# Side-chain swaps in a nanobody against a Terrisporobacter DUF3783 domain-containing protein

Target sequence: MSFEKLNQSSISNINDRSCMIIVNFNKKECSMIKNIGRLVGIKDFIFVDSKSGKTIIKDILNDSISDDNEEVWTNKALIFNNITQLKINGFLDSLKKMKMARPLSAVVTDTTIDWTLNKLVYNLIQERQALKSGQTLNH

Starting nanobody (VHH): QVQLVESGGGLVQAGGSLRLSCAASGITISFFIMAWYRQDPGKQRALVARIELEDNTKYDDSVKGRFTISRDNAKNTVHLQMNSLKPEDTAVYYCNALRLEDYKKYWGQGTQVTVSS

Modelled complex:
């Protein structure tokens, strides 16, 4: 049994937002994302790219986004905040049918809400690389 | 079926040391962010120490310099070396595993640490 829901008081006024943060998708892909979202009941999107990499997730969720990151990376990511697992699964299933490479994905938690976008994306890359290395070793 | 089993807790005098261990099965810990949390009676679990995929660590300010988190990927275990223990360190300590794309956390059942003055 988890006690994670008590951290919501530390993120009050900005953190019941049911939304997605959409990272490094182009304009046509963003239109697709909005359409898929409508089908599964997700209507609130925050579009960013690597220039927002120094902004912490909490501030992105509060629309306090800076463009001061010099580090350039092109990895695509979808970050879900306060979205049910059913809606997340429906979204990702719909995205898969559109033959796009599977983007990085995460949910906002008490662990990640205080991370910069750079740190979150970097950890997602490492997680995916570790899984590939483990799969290779399981021959 | 994921299991995290903590051991190494017990009673120790102030100023002493304990080494907590977390044995994992059902997951490979090298793919997870591993952490130790503590719970005081009637309170929420609070982060004590975290070790990330490339061994970057984070500590609660109250334990910096006294506690060290580490992992042994070959044995699939995570450790918390607890030095210079204080009565305030008394709590139940829980092992935790997080994979960012897994969308949930895994928890052990906890081990009691009691520091007498």
């Amino acid at each position: 049994m988890s006690f994670e829901k008590l951290n919501q008081s530390s993120i009050s006024n900005i953190n019941d937002r049911s939304c997605m943060i959409i990272v490094n998708f182009n304009k046509k892909e963003c239109s697709m994302i909005k359409n898929i979202g409508r089908l599964v009941g997700i209507k609130d999107f925050i579009f960013v790219d690597s220039k927002s990499g120094k902004t912490i997730i909490k501030d992105i969720l509060n629309d306090s986004i800076s463009d001061d990151n010099e580090e350039v990376w092109t990895n695509k990511a979808l970050i879900f905040n306060n979205i049910t697992q059913l809606k997340i699964n429906g979204f990702l299933d719909s995205l898969k049918k559109m033959k796009m490479a599977r983007p990085l994905s995460a949910v906002v938690t008490d662990t990640t809400i205080d991370w910069t976008l750079n740190k979150l994306v970097y950890n997602l890359i490492q997680e995916r690389q570790a899984l590939k290395s483990g799969q290779t070793l399981n021959h | 079926q994921v299991q995290l089993v903590e051991s190494g807790g017990g009673l120790v005098q102030a100023g002493g040391s304990l080494r907590l261990s977390c044995a994992a099965s059902g997951i490979t810990i090298s793919f997870f962010i591993m952490a130790w949390y503590r719970q005081d009676p009637g309170k929420q679990r609070a982060l004590v120490a975290r070790i990330e995929l490339e061994d970057n660590t984070k500590y609660d300010d109250s334990v910096k310099g006294r506690f060290t988190i580490s992992r042994d990927n070959a044995k699939n275990t995570v450790h918390l070396q607890m030095n210079s223990l204080k009565p305030e360190d008394t709590a139940v300590y829980y092992c935790n595993a997080l994979r960012l794309e897994d969308y949930k956390k895994y928890w052990g059942q906890g081990t009691q640490v009691t520091v007498s003055s």

The site on this DUF3783 protein combines a strand (Ser105 to Val107), a loop-rich stretch including Asp110 and Trp115, and a helical face from Lys119 to Gly134. The nanobody meets it mainly through CDR1, CDR2 and CDR3. Numbering is sequential along each chain and follows no antibody scheme.

The structures here are modeled, and every effect on binding is a prediction drawn from them rather than a measurement. All swaps are in the binder. Each mutant is built from and compared with the current lead, initially the starting nanobody.

## Arginine 50 to leucine, glutamate 101 to leucine, tyrosine 103 to tryptophan

Arg50 in CDR2 rests on target Thr111. In CDR3, Glu101 forms salt bridges with target Arg102 and Arg128, while Tyr103 lies against target Gln85, Ile88, Ala106 and Val107. Predicted affinity falls, and the mutant has no reliable pose. Lost charge pairing or added bulk could be responsible.

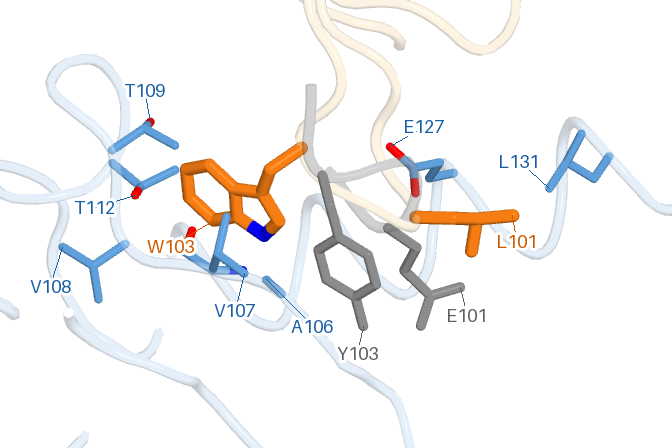
Leu101 and Trp103 overlaid on the earlier pose near target Val107 and Glu127, with old side chains gray, new ones orange and target residues blue. Throughout, dashed lines are the polar contacts of just the one model drawn; the text goes by what most predictions agree on, which may be fewer bonds.

## Glutamate 101 to threonine

Besides its salt bridges, Glu101 hydrogen-bonds to target Ser105, although it sits near the like-charged target Glu127. The predicted effect is negative, and the binder's placement is uncertain. Short, neutral threonine probably cannot replace those polar links in this pose.

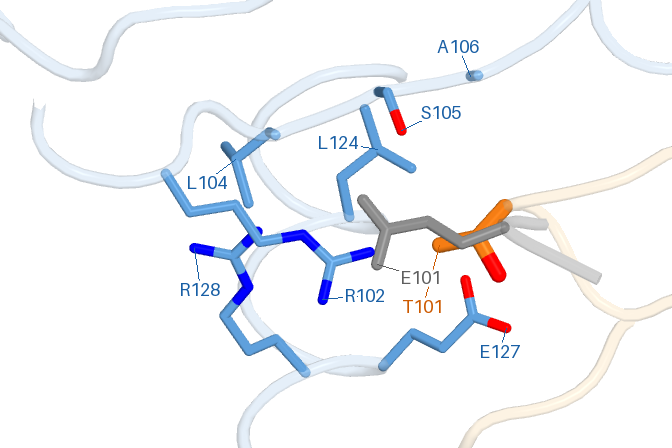
Glutamate 101 to threonine, with target Arg102, Ser105, Glu127 and Arg128.

## Phenylalanine 31 to valine, leucine 100 to lysine

Phe31 in CDR1 touches target Ala130. Leu100 in CDR3 nestles against target Trp115, Asn123 and Leu124, and its backbone bonds to target Glu127. The pair is computed to be strongly unfavorable, with no dependable pose. Putting a charge into a largely nonpolar contact is a plausible cause, though the smaller valine may contribute.

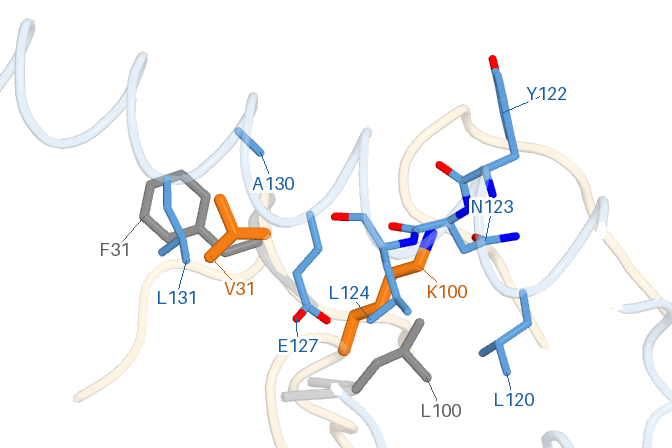
Val31 and Lys100 overlaid on the earlier pose near target Asn123, Leu124 and Ala130.

## Isoleucine 33 to leucine, leucine 100 to isoleucine

Ile33 in CDR1 and Leu100 both lean on target Trp115. Predicted affinity falls, and the model settles on no clear arrangement. Both swaps preserve size and hydrophobicity, so side-chain branching may matter at one or both positions.

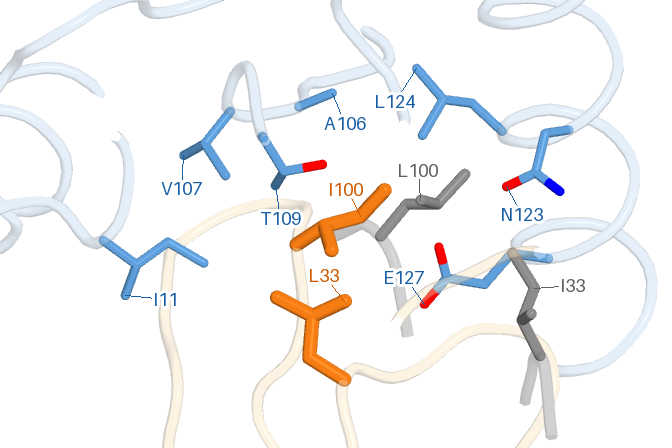
Leu33 and Ile100, with target Val107, Asn123 and Leu124.

## Tyrosine 103 to alanine

Tyr103 spans target Gln85, Ile88, Ala106 and Val107. The predicted effect is strongly positive, and this mutant becomes the current lead.

Ala103 touches only target Val107. The binder shifts, giving up the Glu101 salt bridge to target Arg128 and the framework Gln44 contact with target Leu6, but Leu100 gains a backbone-to-backbone hydrogen bond with target Val107. The ring may have been holding CDR3 away from the strand.

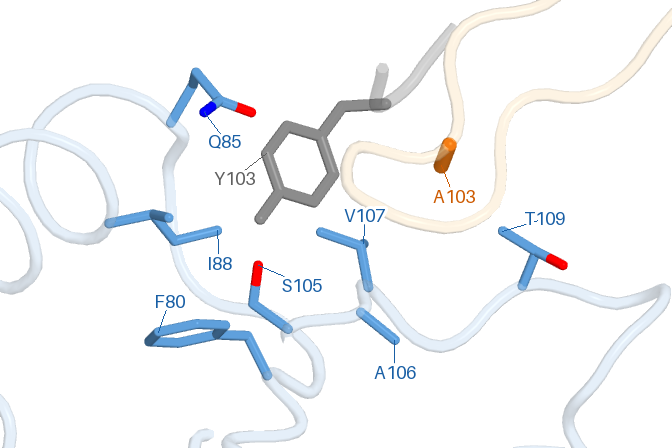
Tyrosine 103 to alanine, with target Gln85, Ile88, Ala106 and Val107.

## Serine 30 to arginine, leucine 53 to histidine, glutamate 101 to serine

Ser30 in CDR1 has no stable contact, and Leu53 in CDR2 lies on target Tyr122, Asn123 and Gln126. Glu101 still pairs with target Arg102 while sitting near target Glu127. Predicted affinity rises, and all three swaps are carried forward.

In a shifted pose, Arg30 reaches target Ala130, His53 and Ser101 both hydrogen-bond to target Glu127, and the His53 backbone bonds to target Asn123. Replacing a repelling charge with hydrogen-bond donors plausibly helps, but no swap is isolated.

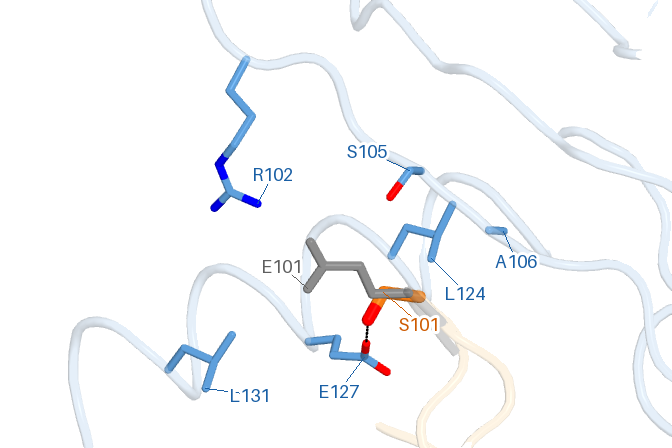
Glutamate 101 to serine, with target Arg102, Ser105 and Glu127.

## Phenylalanine 31 to tyrosine, alanine 103 to glycine

Phe31 now covers target Ala130 and Leu131, and Ala103 touches target Val107. The combination is computed to be favorable and becomes the current lead. Tyr31 keeps the same partners, while Gly103 only grazes target Val107 and Thr109. Glycine may let CDR3 relax, but the contacts do not explain the gain.

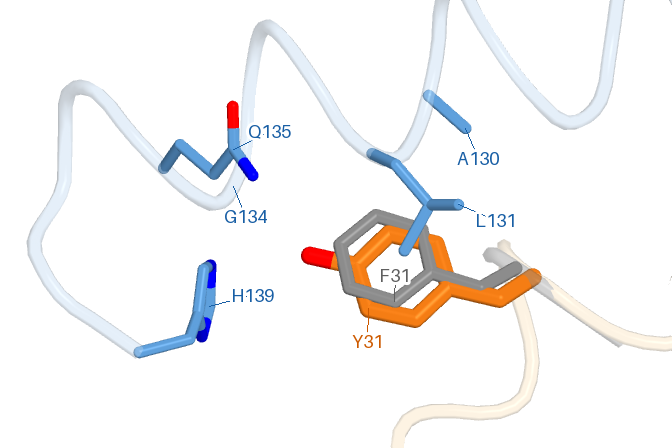
Phenylalanine 31 to tyrosine, with target Ala130, Leu131 and Gly134.

## Arginine 30 to proline, glutamate 52 to asparagine, glutamate 54 to isoleucine

Arg30 rests on target Ala130. In CDR2, Glu52 touches target Trp115 and pairs with target Lys119, while Glu54 meets target Tyr122 and Gln126. The predicted effect is negative.

Pro30 scarcely reaches its partner, and Ile54 keeps the old contacts. Asn52 bonds to target Asn123, which His53 releases. Losing the hold on target Trp115 and Lys119 may be part of the cost.

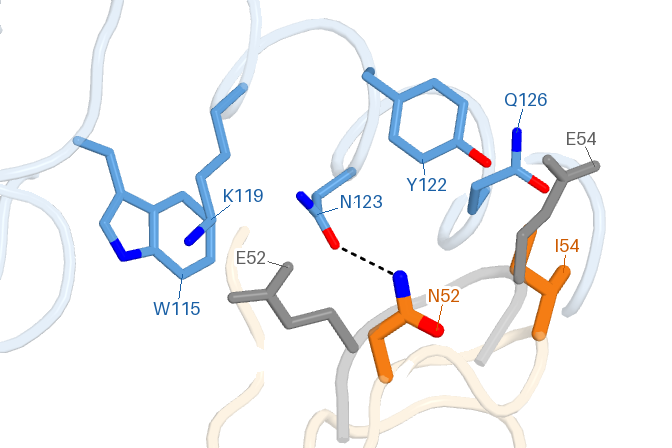
Asn52 and Ile54, with target Trp115, Lys119, Tyr122 and Asn123.

## Serine 101 to threonine

Ser101 bonds to target Glu127 through both backbone and side chain. Predicted affinity is essentially unchanged, so serine stays. Thr101 only brushes the target's strand, Leu124 and Glu127, suggesting that serine's bonds are dispensable. Threonine's earlier penalty was relative to glutamate, in a different pose.

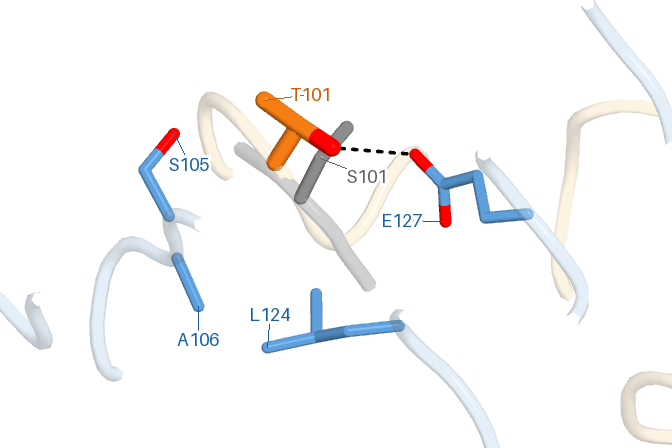
Serine 101 to threonine, with target Ser105, Leu124 and Glu127.

## Arginine 50 to valine, leucine 100 to arginine, serine 101 to isoleucine

Arg50 touches target Thr111 near target Lys119, Leu100 bridges the target's strand and helix, and Ser101 bonds to target Glu127. Predicted affinity falls sharply, and no trustworthy pose emerges. A charge at position 100 is again suspect, though the other swaps cannot be cleared.

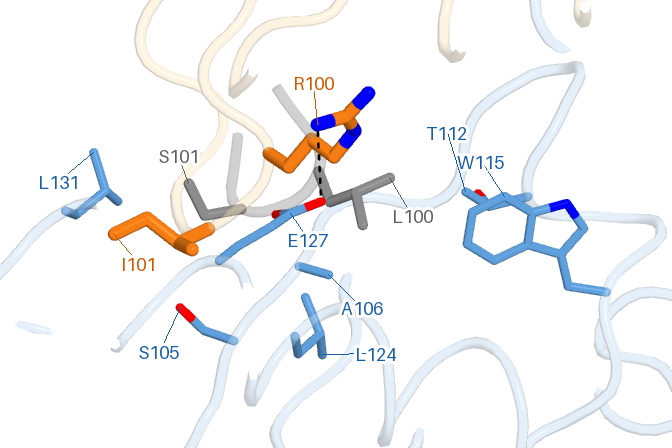
Arg100 and Ile101, with target Trp115, Leu124 and Glu127.

## Glutamate 52 to tyrosine, serine 101 to arginine

Glu52 engages target Trp115 and Lys119, and Ser101 engages target Glu127. The predicted effect is positive, making this mutant the current lead.

Tyr52 lies across target Trp115, Lys119 and Asn123 and hydrogen-bonds to the lysine. Arg101 keeps the backbone bond to target Glu127 without forming a salt bridge. As the pose moves, Leu100 packs against that glutamate, Arg50 leaves target Thr111 and His53 leaves target Asn123. Tyrosine's broad surface and polar tip may outweigh the lost salt bridge, although arginine could share the credit.

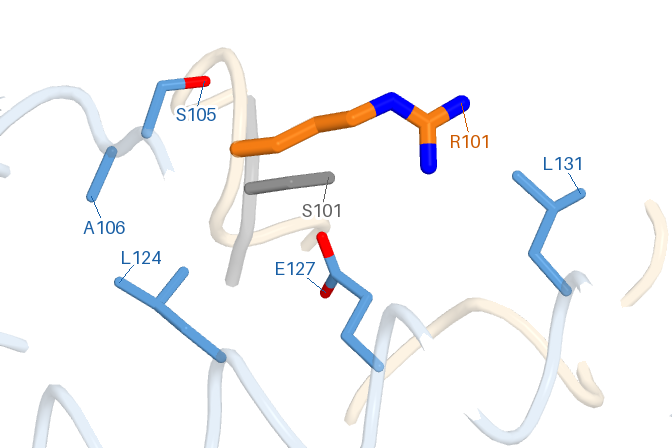
Serine 101 to arginine, with target Ser105, Glu127 and Leu131.

## Isoleucine 33 to arginine, arginine 50 to aspartate, arginine 101 to lysine

Ile33 skims target Trp115 and Asn123, Arg50 sits near the like-charged target Lys119, and the Arg101 backbone bonds to target Glu127. These swaps are computed to be unfavorable.

Arg33 finds no lasting partner, Asp50 bonds to target Thr111, and the Lys101 backbone switches to target Ser105. The binder slides, taking Tyr52 from target Lys119 toward Thr109, Thr111 and Thr112, and breaking the bond from His53 to target Glu127. A weaker grip on the helix likely outweighs the new contacts.

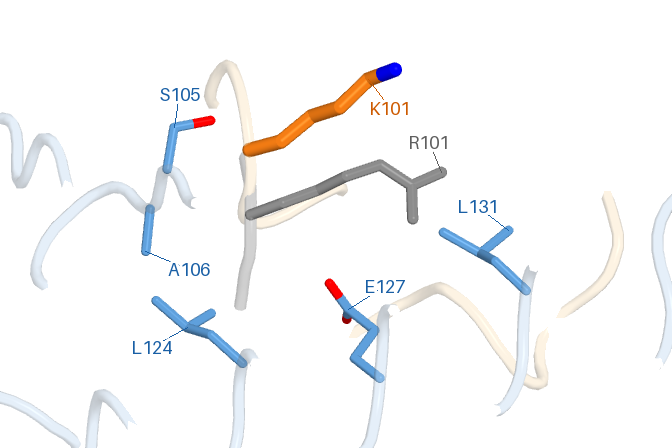
Arginine 101 to lysine, with target Ser105 and Glu127.

## Arginine 50 to glutamate, aspartate 102 to asparagine

Arg50 neighbors target Lys119, and Asp102 in CDR3 lightly touches target Val107. Predicted affinity falls steeply. In the shifted pose, Glu50 only grazes target Thr111 and Trp115, with no salt bridge to Lys119, and Asn102 remains marginal. Some packing is even gained elsewhere, so the contacts leave this loss unexplained.

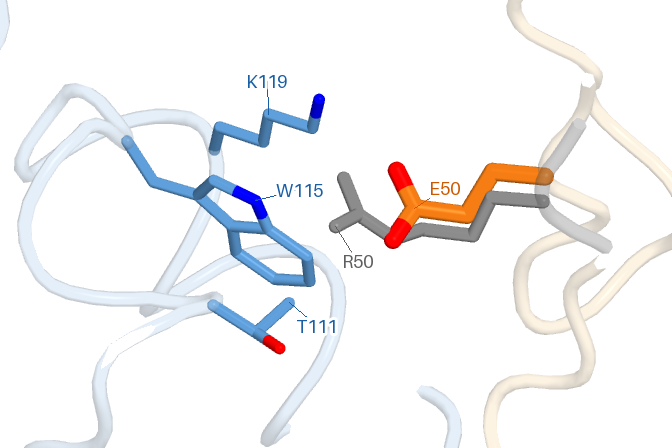
Arginine 50 to glutamate, with target Thr111, Trp115 and Lys119.

## Tyrosine 31 to phenylalanine, tyrosine 52 to glutamate, histidine 53 to leucine

Tyr31 covers target Ala130 and Leu131, while Tyr52 and His53 bond to target Lys119 and Glu127, respectively. Restoring the starting residues has a strongly negative predicted effect.

Phe31 packs as before and Glu52 regains its salt bridge, but Leu53 cannot donate a hydrogen bond, and Leu100 loses its packing on target Glu127. The three replaced residues appear valuable as a group.

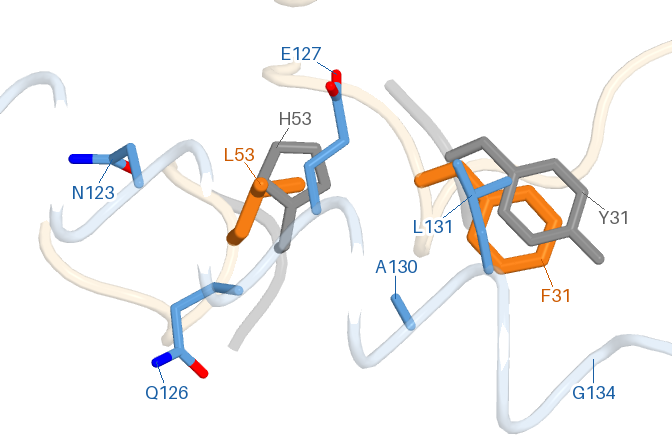
Phe31 and Leu53, with target Gln126, Glu127, Ala130 and Leu131.

## Tyrosine 52 to serine, histidine 53 to lysine, lysine 105 to phenylalanine

Tyr52 and His53 hold the target helix. Lys105 in CDR3 forms a salt bridge with target Asp110 and a hydrogen bond with target Thr111. The mutant is computed to be highly unfavorable, and its pose is unresolved. Serine lacks the ring's surface and phenylalanine cannot make lysine's polar links, so several anchors probably go together.

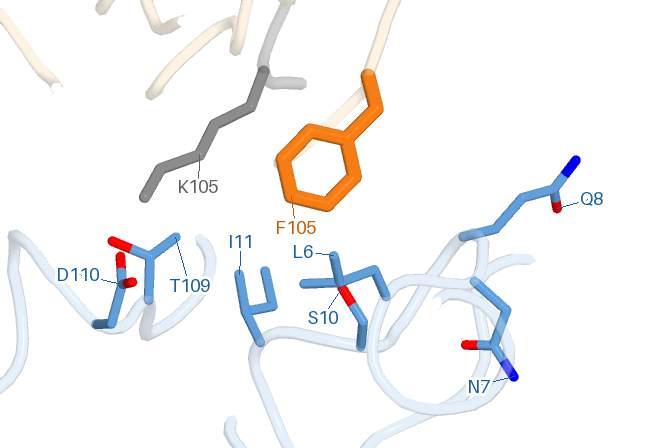
Lysine 105 to phenylalanine, with target Leu6, Thr109 and Asp110.

## Arginine 50 to lysine, tyrosine 52 to aspartate, glutamate 54 to arginine

Arg50 and Tyr52 sit by target Lys119, while Glu54 bonds to target Tyr122 and touches target Gln126. Predicted affinity falls markedly, with no credible placement of the binder. Removing the ring and reversing the charge at position 54 may both disrupt the fit of CDR2.

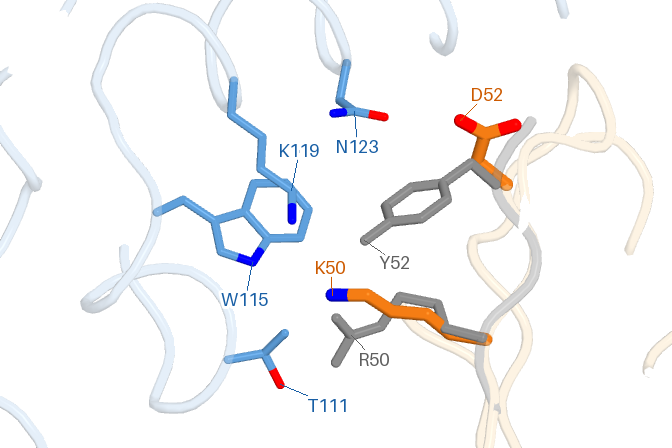
Lys50 and Asp52 overlaid on the earlier pose near target Trp115, Lys119 and Asn123.

## Histidine 53 to asparagine, leucine 98 to threonine

His53 lies on target Gln126 and bonds to target Glu127, and Leu98 in CDR3 rests on target Thr111. The predicted effect is large and negative, and the pose is uncertain. Both replacements are smaller, so lost packing at either position is a plausible cause.

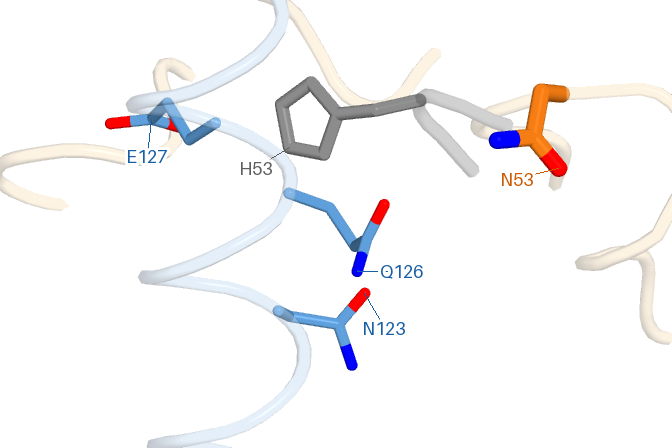
Histidine 53 to asparagine overlaid on the earlier pose near target Asn123, Gln126 and Glu127.

## The final design

The best design overall is the mutant that introduced Tyr52 and Arg101. It also carries Arg30, Tyr31, His53 and Gly103. Its modeled interface is confident, and its predicted affinity is far above that of the starting nanobody.

Final sequence: QVQLVESGGGLVQAGGSLRLSCAASGITIRYFIMAWYRQDPGKQRALVARIYHEDNTKYDDSVKGRFTISRDNAKNTVHLQMNSLKPEDTAVYYCNALRLRDGKKYWGQGTQVTVSS

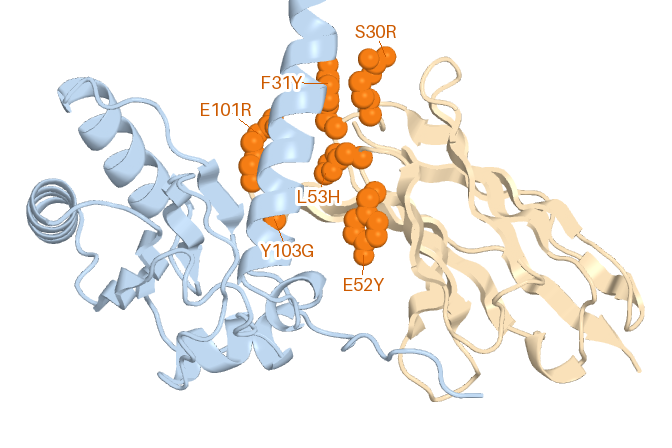
The final complex, with the target pale blue, the binder pale orange and side chains that differ from the start as orange spheres.

## What this target wants

The predictions favor a CDR3 that lies close to the target strand, with alanine or glycine at binder position 103, the clearest single-swap lesson. They favor leucine at 100, packed against target Trp115 and Leu124, with backbone bonds to target Val107 and Glu127. Position 101 accepts serine, threonine or arginine in the later leads. Leu98 and Lys105 hold the target's Asp110 and Thr111 region.

Along the target helix, the predictions favor tyrosine at binder position 52 against Trp115 and Lys119, histidine at 53 bonding to Glu127, glutamate at 54 beside Tyr122, and an aromatic ring at 31 over Ala130 and Leu131.

They disfavor a bulky ring at 103. Mutants with a charge at 100, smaller residues in place of Tyr52 or His53, or any replacement for Arg50 also fare worse, even though that arginine sits near a like charge. Those swaps all come in combinations, so the cautions are provisional.